Side-chain swaps in a minibinder against a nuclear transport factor 2 family protein

The target is a nuclear transport factor 2 family protein from Rhodobacterales.

Target sequence: MATYQAILMHGGREAEATREFDGPDDLMAGSPAAVMRTYMEWVDAHAGVGHVDYELNAAMKSKDGRVVTTLGSLIFHGNDHQPFVCMISKG

Starting binder sequence: MKKEKVKEIKKLLKELVEVGKNNPLVDFEFTEISDEQYEYMAKELLAAVDYEGKKRSDEINKGKSLIKLLKGRIQALKEQRKKAKQ

Predicted complex (target, then binder):
Amino acid sequence: MATYQAILMHGGREAEATREFDGPDDLMAGSPAAVMRTYMEWVDAHAGVGHVDYELNAAMKSKDGRVVTTLGSLIFHGNDHQPFVCMISKG
Amino acid sequence: MKKEKVKEIKKLLKELVEVGKNNPLVDFEFTEISDEQYEYMAKELLAAVDYEGKKRSDEINKGKSLIKLLKGRIQALKEQRKKAKQ
Repeated sequence: MATYQAILMHGGREAEATREFDGPDDLMAGSPAAVMRTYMEWVDAHAGVGHVDYELNAAMKSKDGRVVTTLGSLIFHGNDHQPFVCMISKG
Repeated sequence: MKKEKVKEIKKLLKELVEVGKNNPLVDFEFTEISDEQYEYMAKELLAAVDYEGKKRSDEINKGKSLIKLLKGRIQALKEQRKKAKQ
């Protein structure tokens, strides 16, 4: 297990929140979408707000595995779509 | 003033996607983002940053942190591409 950091900026509360989460040692070897999914699964388990759906418009990961960047929309109750930018790194 | 920041954020979002899509050292996924989608994203992201800025006396700095973050990410991807120097 290793520690990762995520910065999630979106139109809801707590925009630009940096959070630490634990994941498998080889998380950053996966696709950018898989990295985002692992973070959002962690949020579901630890945020206490229930499952938050999302859509990805773009997801990118440098091949050296340092940073994942995603753009998309969070989908809240009542089909409320809020754009986001997310950055995930090991650290 | 707000319209100018929306335009800048929209431009930076487009540049971020373009730099990532065209960088051979980047695994890039997913599909076309229309001009209308970029504009919507820029407006909504800026609104969230503006809300946070209003909590204190940092209203003058609205959008600066988002713009700074996007510029930094774009620059980092460009540096990685340069280091892969052909």

All structures and binding effects described here are computed predictions, and none has been measured.

The first round makes the swap p.Leu16Asp in the starting binder, and the predicted binding outlook is strongly negative. Leu16, in the binder's first helix, rests against target Met60, whereas the aspartate variant cannot be placed on the target with confidence. A short, charged side chain presumably suits this nonpolar contact poorly. The starting design remains the running best.

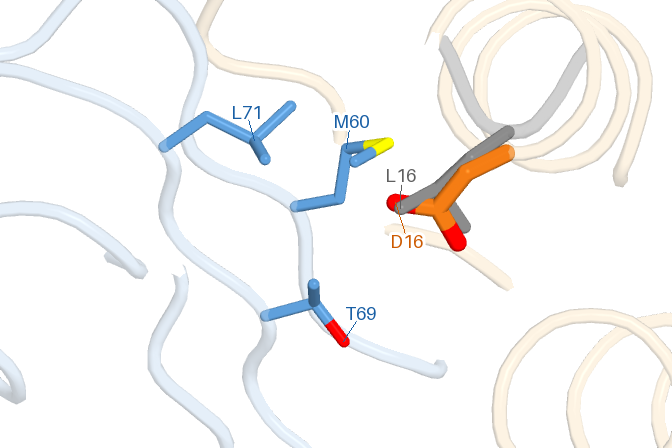
The swap p.Leu16Asp, with the old side chain in gray, the new one in orange, and target Met60, Thr69 and Leu71 in blue. In every panel, a dashed line is a polar contact in that particular model; the text follows the consensus of the predictions, so the two can differ.

With p.Leu69Phe in place, predicted binding is about the same as for the running best. Leu69, in the binder's third helix, touches target Met9 and Met87. The larger ring also reaches target Ile7 and Val85, and binder Glu29 gains a hydrogen bond to the backbone of target Ala33. The added contacts bring no clear benefit, and the swap is set aside.

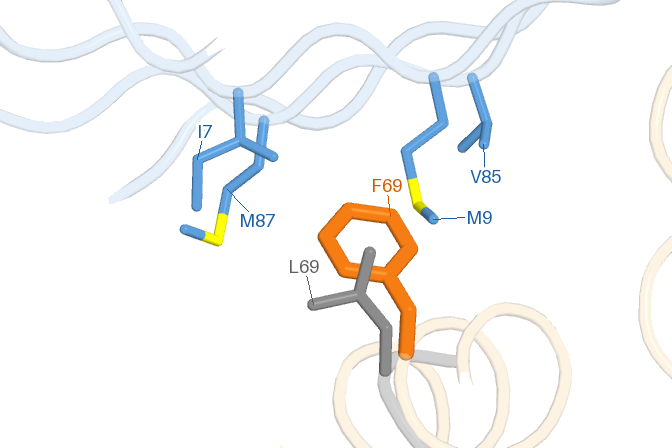
The swap p.Leu69Phe among target Ile7, Met9, Val85 and Met87.

The pair p.Val26Gln/p.Tyr40Asn is predicted to make the design bind worse. In the binder's strand, Val26 packs against target Met60, while glutamine instead touches target Ser62 and hydrogen-bonds to the backbone of Lys61 and Ser62. In the second helix, Asn40 only grazes target Pro83, where tyrosine packs, and binder Asp27 also loses contact with target Lys63. Reduced nonpolar packing may be the cause, but the blame cannot be assigned to either swap.

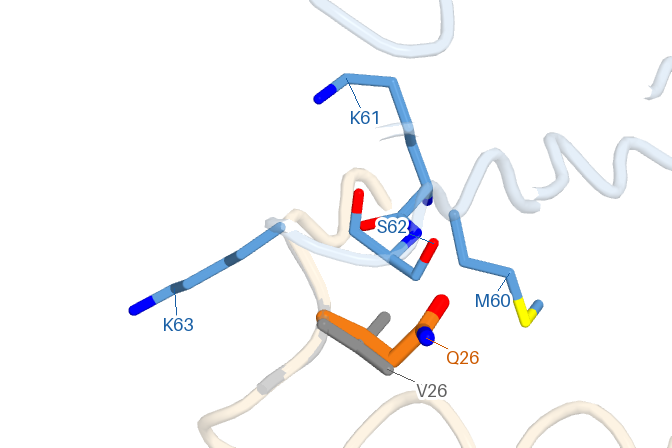
The swap p.Val26Gln beside target Met60, Lys61, Ser62 and Lys63.

The swap p.Leu25Ala probably improves binding, according to the prediction. This binder loop residue makes a main-chain hydrogen bond with target Lys63 whichever side chain it carries, and elsewhere binder Leu69 gains contact with target Ile7. The leucine side chain appears dispensable, although the local contacts do not explain the gain. This variant becomes the running best.

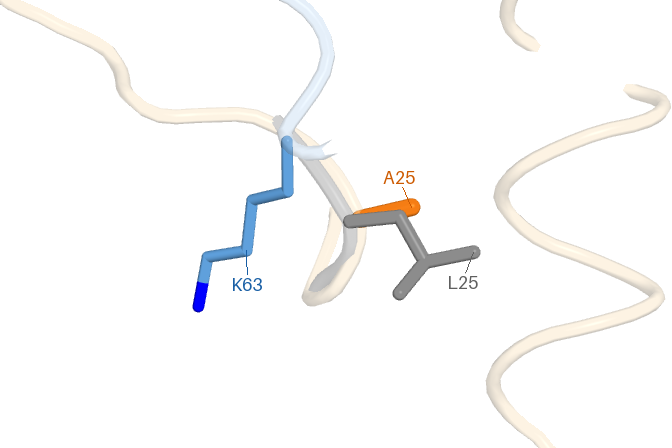
The swap p.Leu25Ala beside target Lys63.

For p.Phe28Tyr, the computed binding outlook is negative. Phe28, in the binder's strand, lies against target Met60, and tyrosine keeps that contact while also touching target Ala58. Its hydroxyl finds no hydrogen-bond partner on the target, so the cost may come from placing a polar group in nonpolar surroundings. Phenylalanine stays.

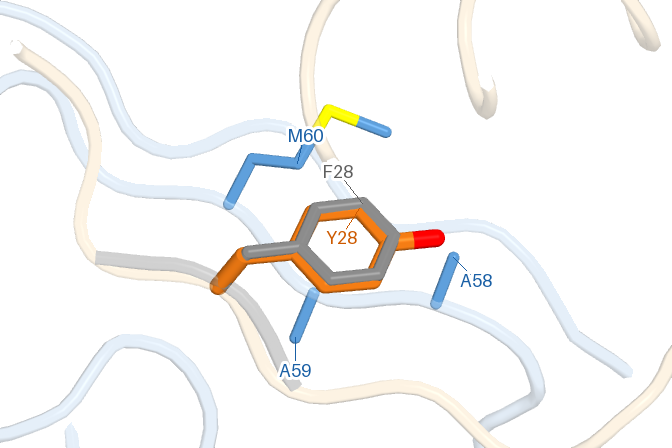
The swap p.Phe28Tyr near target Ala58, Ala59 and Met60.

With p.Glu44Val in place, binding is expected to be weaker than for the running best. Both side chains reach target Pro83 from the binder's second helix, but in the variant the neighboring Leu45 loses contact with target Phe84. Valine branches close to the backbone and is less favorable in helices, so it may disturb the local fit.

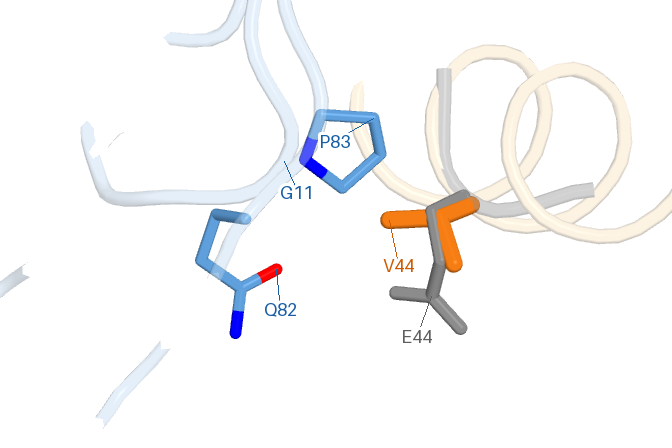
The swap p.Glu44Val near target Gly11, Gln82 and Pro83.

The swap p.Glu29Asp is predicted to make the design bind far worse. Glu29, in the binder's strand, pairs its backbone with target Ala59, packs against target Pro32 and hydrogen-bonds to the backbone of target Ala33. The variant has no reliable bound arrangement to inspect. Aspartate keeps the charge but is one methylene shorter, which suggests that reach matters here.

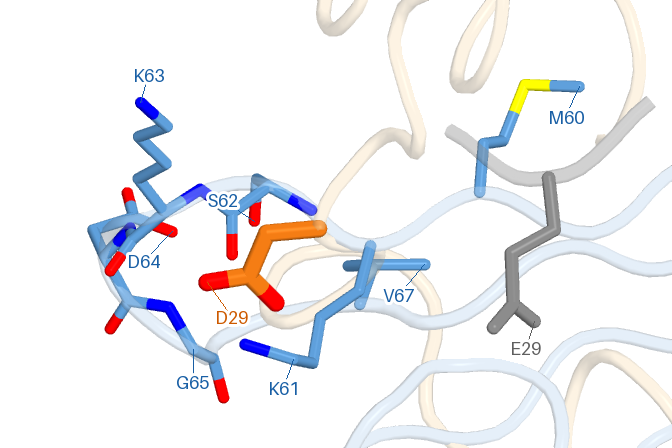
The p.Glu29Asp variant laid onto the earlier design's pose, with target Met60 through Gly65 and Val67 drawn.

In the prediction, p.Leu77Lys severely impairs binding. Leu77, in the binder's third helix, only brushes target Met60, yet the lysine variant cannot be positioned with confidence. So slight a contact hardly explains the loss. Leucine may help hold the binder's own fold together, a job poorly suited to a charged residue.

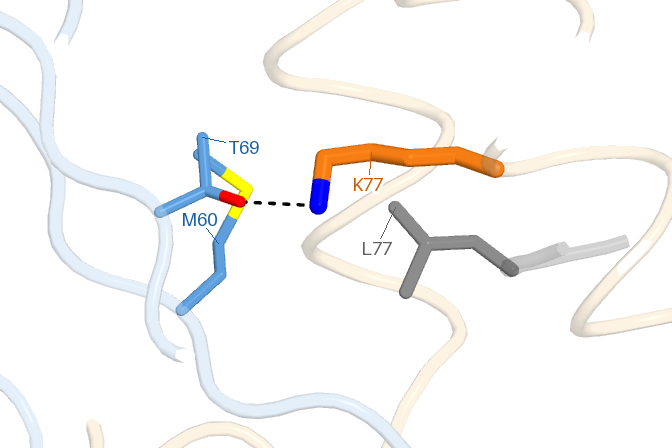
The swap p.Leu77Lys near target Met60 and Thr69.

The predicted binding outlook for p.Arg73Tyr is strongly negative. From the binder's third helix, Arg73 lies across target Val67, Thr69 and Met87. Tyrosine gives up the Val67 contact, and binder Leu69 parts from target Met87, though binder Glu52 gains a hydrogen bond to the backbone of target Glu14. A rigid ring seems to follow this surface less well than a long, flexible chain.

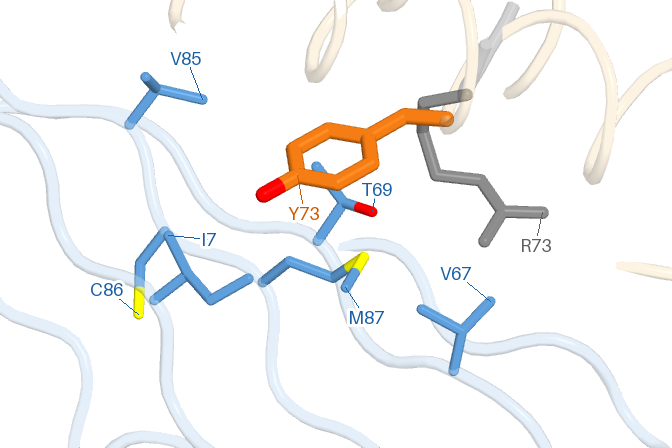
The swap p.Arg73Tyr with target Ile7, Val67, Thr69 and Val85 through Met87.

With p.Glu29Asp/p.Arg56Gly in place, modelled binding is weaker than for the running best. Binder Asp29 keeps the main-chain bond to target Ala59 but lacks glutamate's contacts with target Pro32 and Ala33. Binder position 56, in a loop, makes no lasting contact as either arginine or glycine. The contacts do not explain why the pair fares less badly than p.Glu29Asp alone.

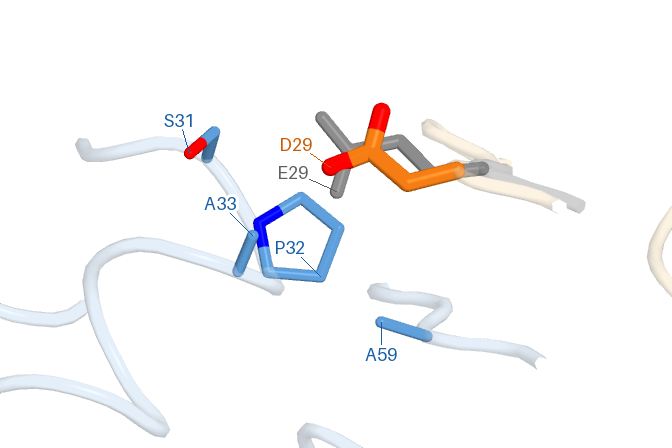
The swap p.Glu29Asp near target Ser31, Pro32, Ala33 and Ala59.

The swap p.Glu29Ala is computed to make the design bind far worse. Alanine preserves the backbone pairing with target Ala59 but does not reach target Pro32 or Ala33. Together with the aspartate rounds, this suggests that the glutamate side chain supplies something that strand pairing alone cannot.

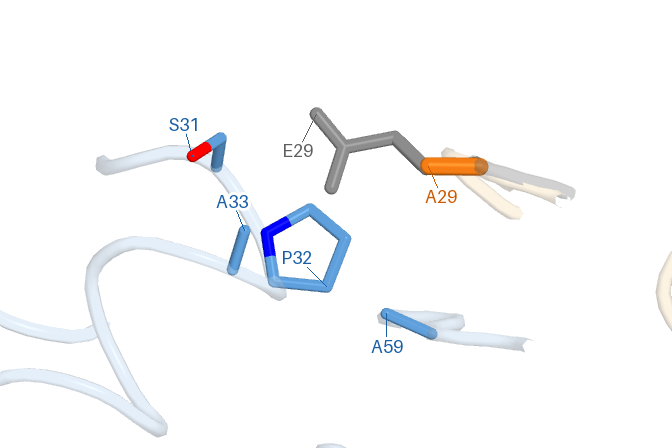
The swap p.Glu29Ala near target Ser31, Pro32, Ala33 and Ala59.

The pair p.Val49Gln/p.Glu52Arg is expected to improve binding. Both positions lie in the binder's second helix, and residue 49 only skims target Met9 before and after. Glu52 scarcely meets target Glu14, whereas Arg52 hydrogen-bonds to the backbone of target His10, Gly12 and Glu14 and to the His10 side chain. It also packs against target Glu16 and forms a salt bridge with it. Arginine's positive charge and hydrogen-bond donors suit this acidic loop and make it the likelier contributor, but neither swap is tested alone. Both join Ala25 in the running best.

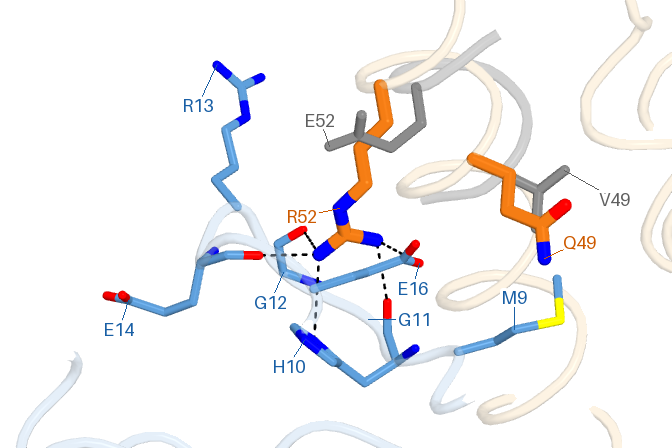
The swaps p.Val49Gln/p.Glu52Arg beside target Met9 through Glu14 and Glu16.

For p.Glu29Val/p.Met41Ile, the modelled binding outlook is negative. In the new running best, binder Glu29 shows only its main-chain bond to target Ala59, which valine retains. Met41, in the binder's second helix, touches target Leu71 and Pro83, while isoleucine reaches only Pro83. The lost packing may matter, but earlier replacements of Glu29 also fare poorly, so either swap could be responsible.

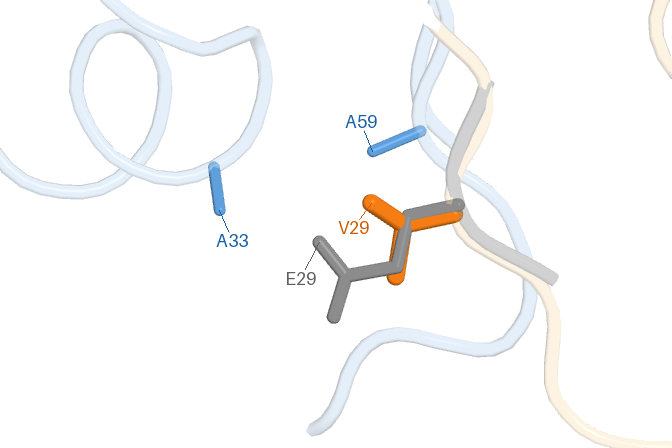
The swap p.Glu29Val near target Ala33 and Ala59.

With p.Ala76Phe in place, predicted binding is stronger than for the running best. Ala76, in the binder's third helix, has no persistent contact with the target, while phenylalanine reaches target Arg66 and Val67. Binder Arg73 gains hydrogen bonds to target Thr69 and the backbone of target Val68, and binder Leu16 now touches Thr69 too. The ring appears to fill unused space and may help seat its neighbors. The swap is carried forward.

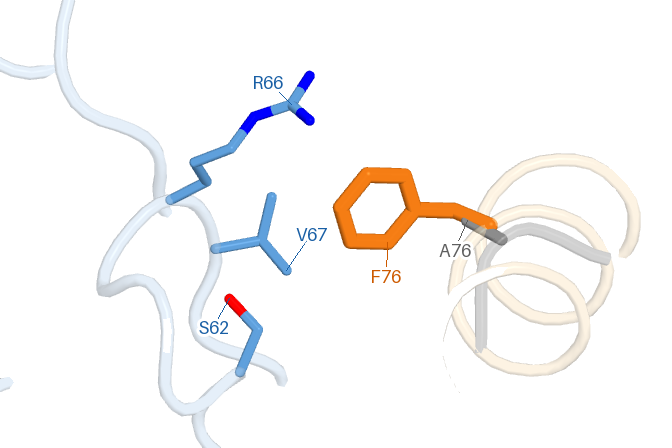
The swap p.Ala76Phe beside target Ser62, Arg66 and Val67.

The swap p.Asp27Glu is predicted to leave binding essentially unchanged. Either acid at this position in the binder's strand forms a main-chain hydrogen bond and a salt bridge with target Lys61. Glutamate trades contact with target Lys63 for contact with target Pro32, apparently an even exchange. The running best keeps Asp27.

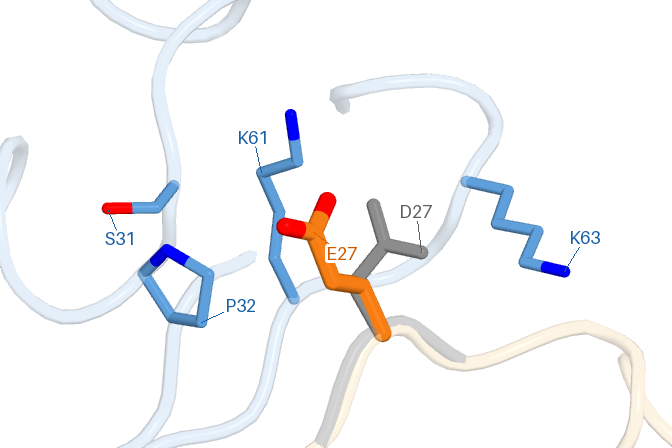
The swap p.Asp27Glu near target Ser31, Pro32, Lys61 and Lys63.

By the prediction, p.Thr31Ala probably makes no difference to binding. Thr31, in the binder's strand, pairs with target Asn57 through the backbone. Alanine keeps that bond and also packs against Asn57, while binder Glu29 regains its hydrogen bond to the backbone of target Ala33. The threonine side chain seems to matter little, but it stays in the running best.

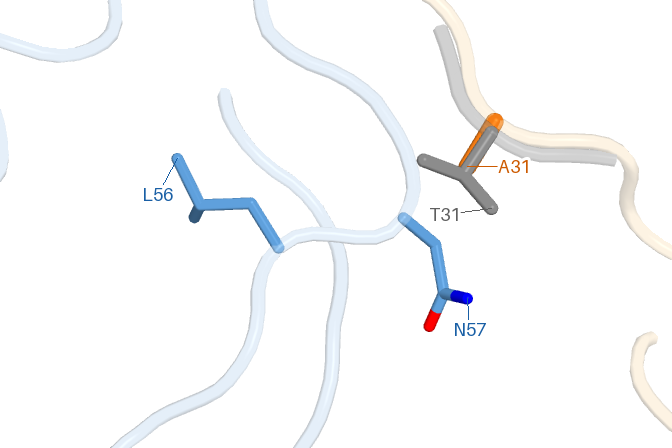
The swap p.Thr31Ala beside target Leu56 and Asn57.

The computed binding outlook for p.Leu45Gln is negative. Leu45, in the binder's second helix, packs against target His10 and Pro83, and glutamine replaces this with a hydrogen bond to the backbone of target Met9. Binder Leu16 and Val17 lose touch with target Thr69 and Leu71, respectively, and binder Arg52 loses its bond to the backbone of target His10. Gains by binder Asp27 and Glu29 at target Pro32 and Ala33 apparently do not make up for the lost nonpolar support.

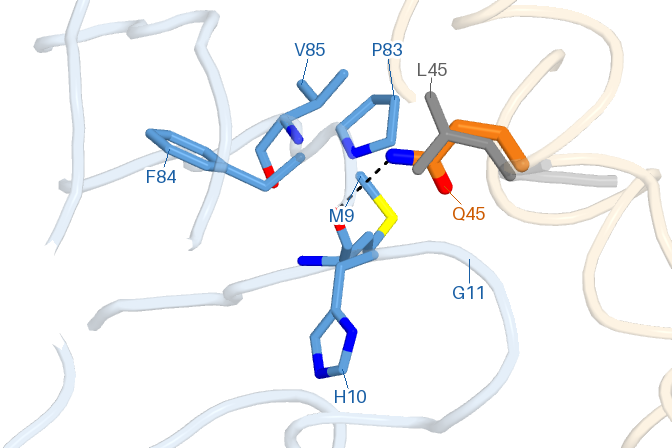
The swap p.Leu45Gln with target Met9 through Gly11 and Pro83 through Val85.

With p.Ser65Pro in place, expected binding is about the same as for the running best. Neither residue makes a steady contact with the target from this binder loop, just ahead of the third helix. The backbone there seems to tolerate proline's rigidity without profiting from it, and serine is retained.

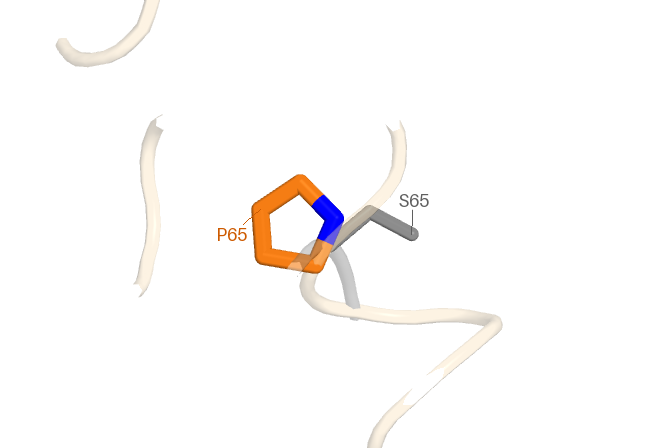
The swap p.Ser65Pro, with no target residue near enough to be drawn.

The pair p.Asp27Glu/p.Leu69Phe is predicted to leave the design binding much as before. Binder Glu27 again keeps the bonds to target Lys61 and exchanges target Lys63 for Pro32. Binder Phe69 adds target Val85 to leucine's contacts with Ile7, Met9 and Met87. Elsewhere, binder Glu29 and Tyr40 gain hydrogen bonds to the backbone of target Ala33 and His81, respectively, and binder Lys64 meets target Met9. However, binder Arg73 loses its packing against target Val67 and its hydrogen bonds to Val68 and Thr69. Gains and losses may cancel, and neither swap is adopted.

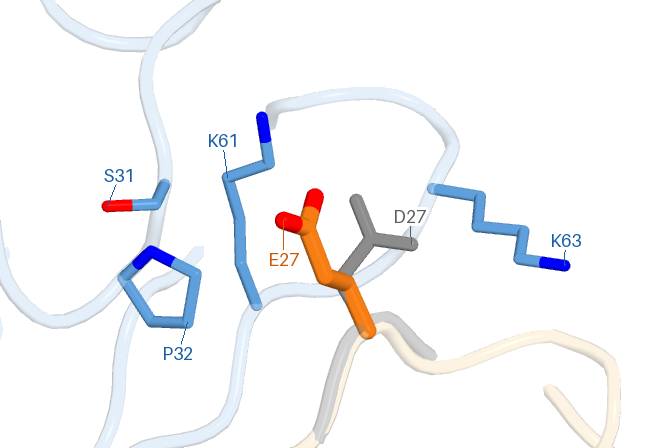
The swap p.Asp27Glu with target Ser31, Pro32, Lys61 and Lys63.

The best design overall carries p.Leu25Ala/p.Val49Gln/p.Glu52Arg/p.Ala76Phe. It is predicted to bind far better than the starting design, and its interface is modelled with confidence.

Final binder sequence: MKKEKVKEIKKLLKELVEVGKNNPAVDFEFTEISDEQYEYMAKELLAAQDYRGKKRSDEINKGKSLIKLLKGRIQFLKEQRKKAKQ

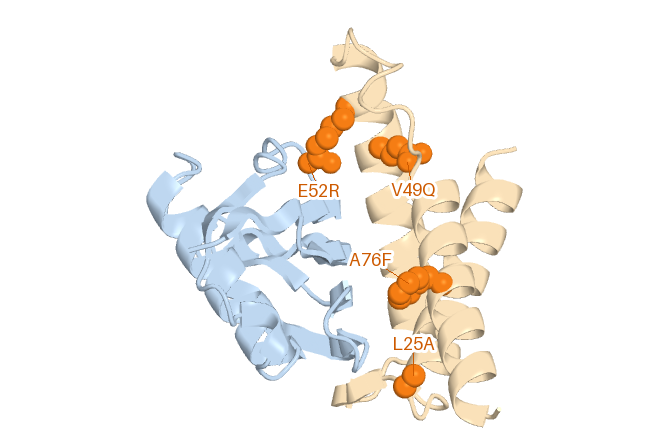
The whole final complex, with the target in pale blue, the binder in pale orange, and the side chains that differ from the start as orange spheres.

Against this target, the predictions favor a binder whose residues 25 to 31 pair backbone to backbone with target Asn57, Ala59, Lys61 and Lys63. Along that stretch of the binder, they favor alanine over leucine at 25 and glutamate at 29, while accepting either acid at 27 and threonine or alanine at 31. Target Met60 is best met by nonpolar side chains, supplied by binder Leu16, Val26 and Phe28, with Leu77 nearby.

In the binder's second helix, the favored designs keep Tyr40, Met41, Glu44 and Leu45 around target Pro83 and offer Arg52, introduced together with Gln49, to the target's acidic loop. In the third helix, leucine or phenylalanine serves at 69, a long, flexible arginine suits 73, and an aromatic ring at 76 covers target Arg66 and Val67. The predictions argue against charge at binder positions 16 and 77, added polarity at 28 and 45, a shorter side chain at 29, valine at 44 and tyrosine at 73. They also caution against trading established packing for a new hydrogen bond, or assuming that an extra contact is enough to improve a design.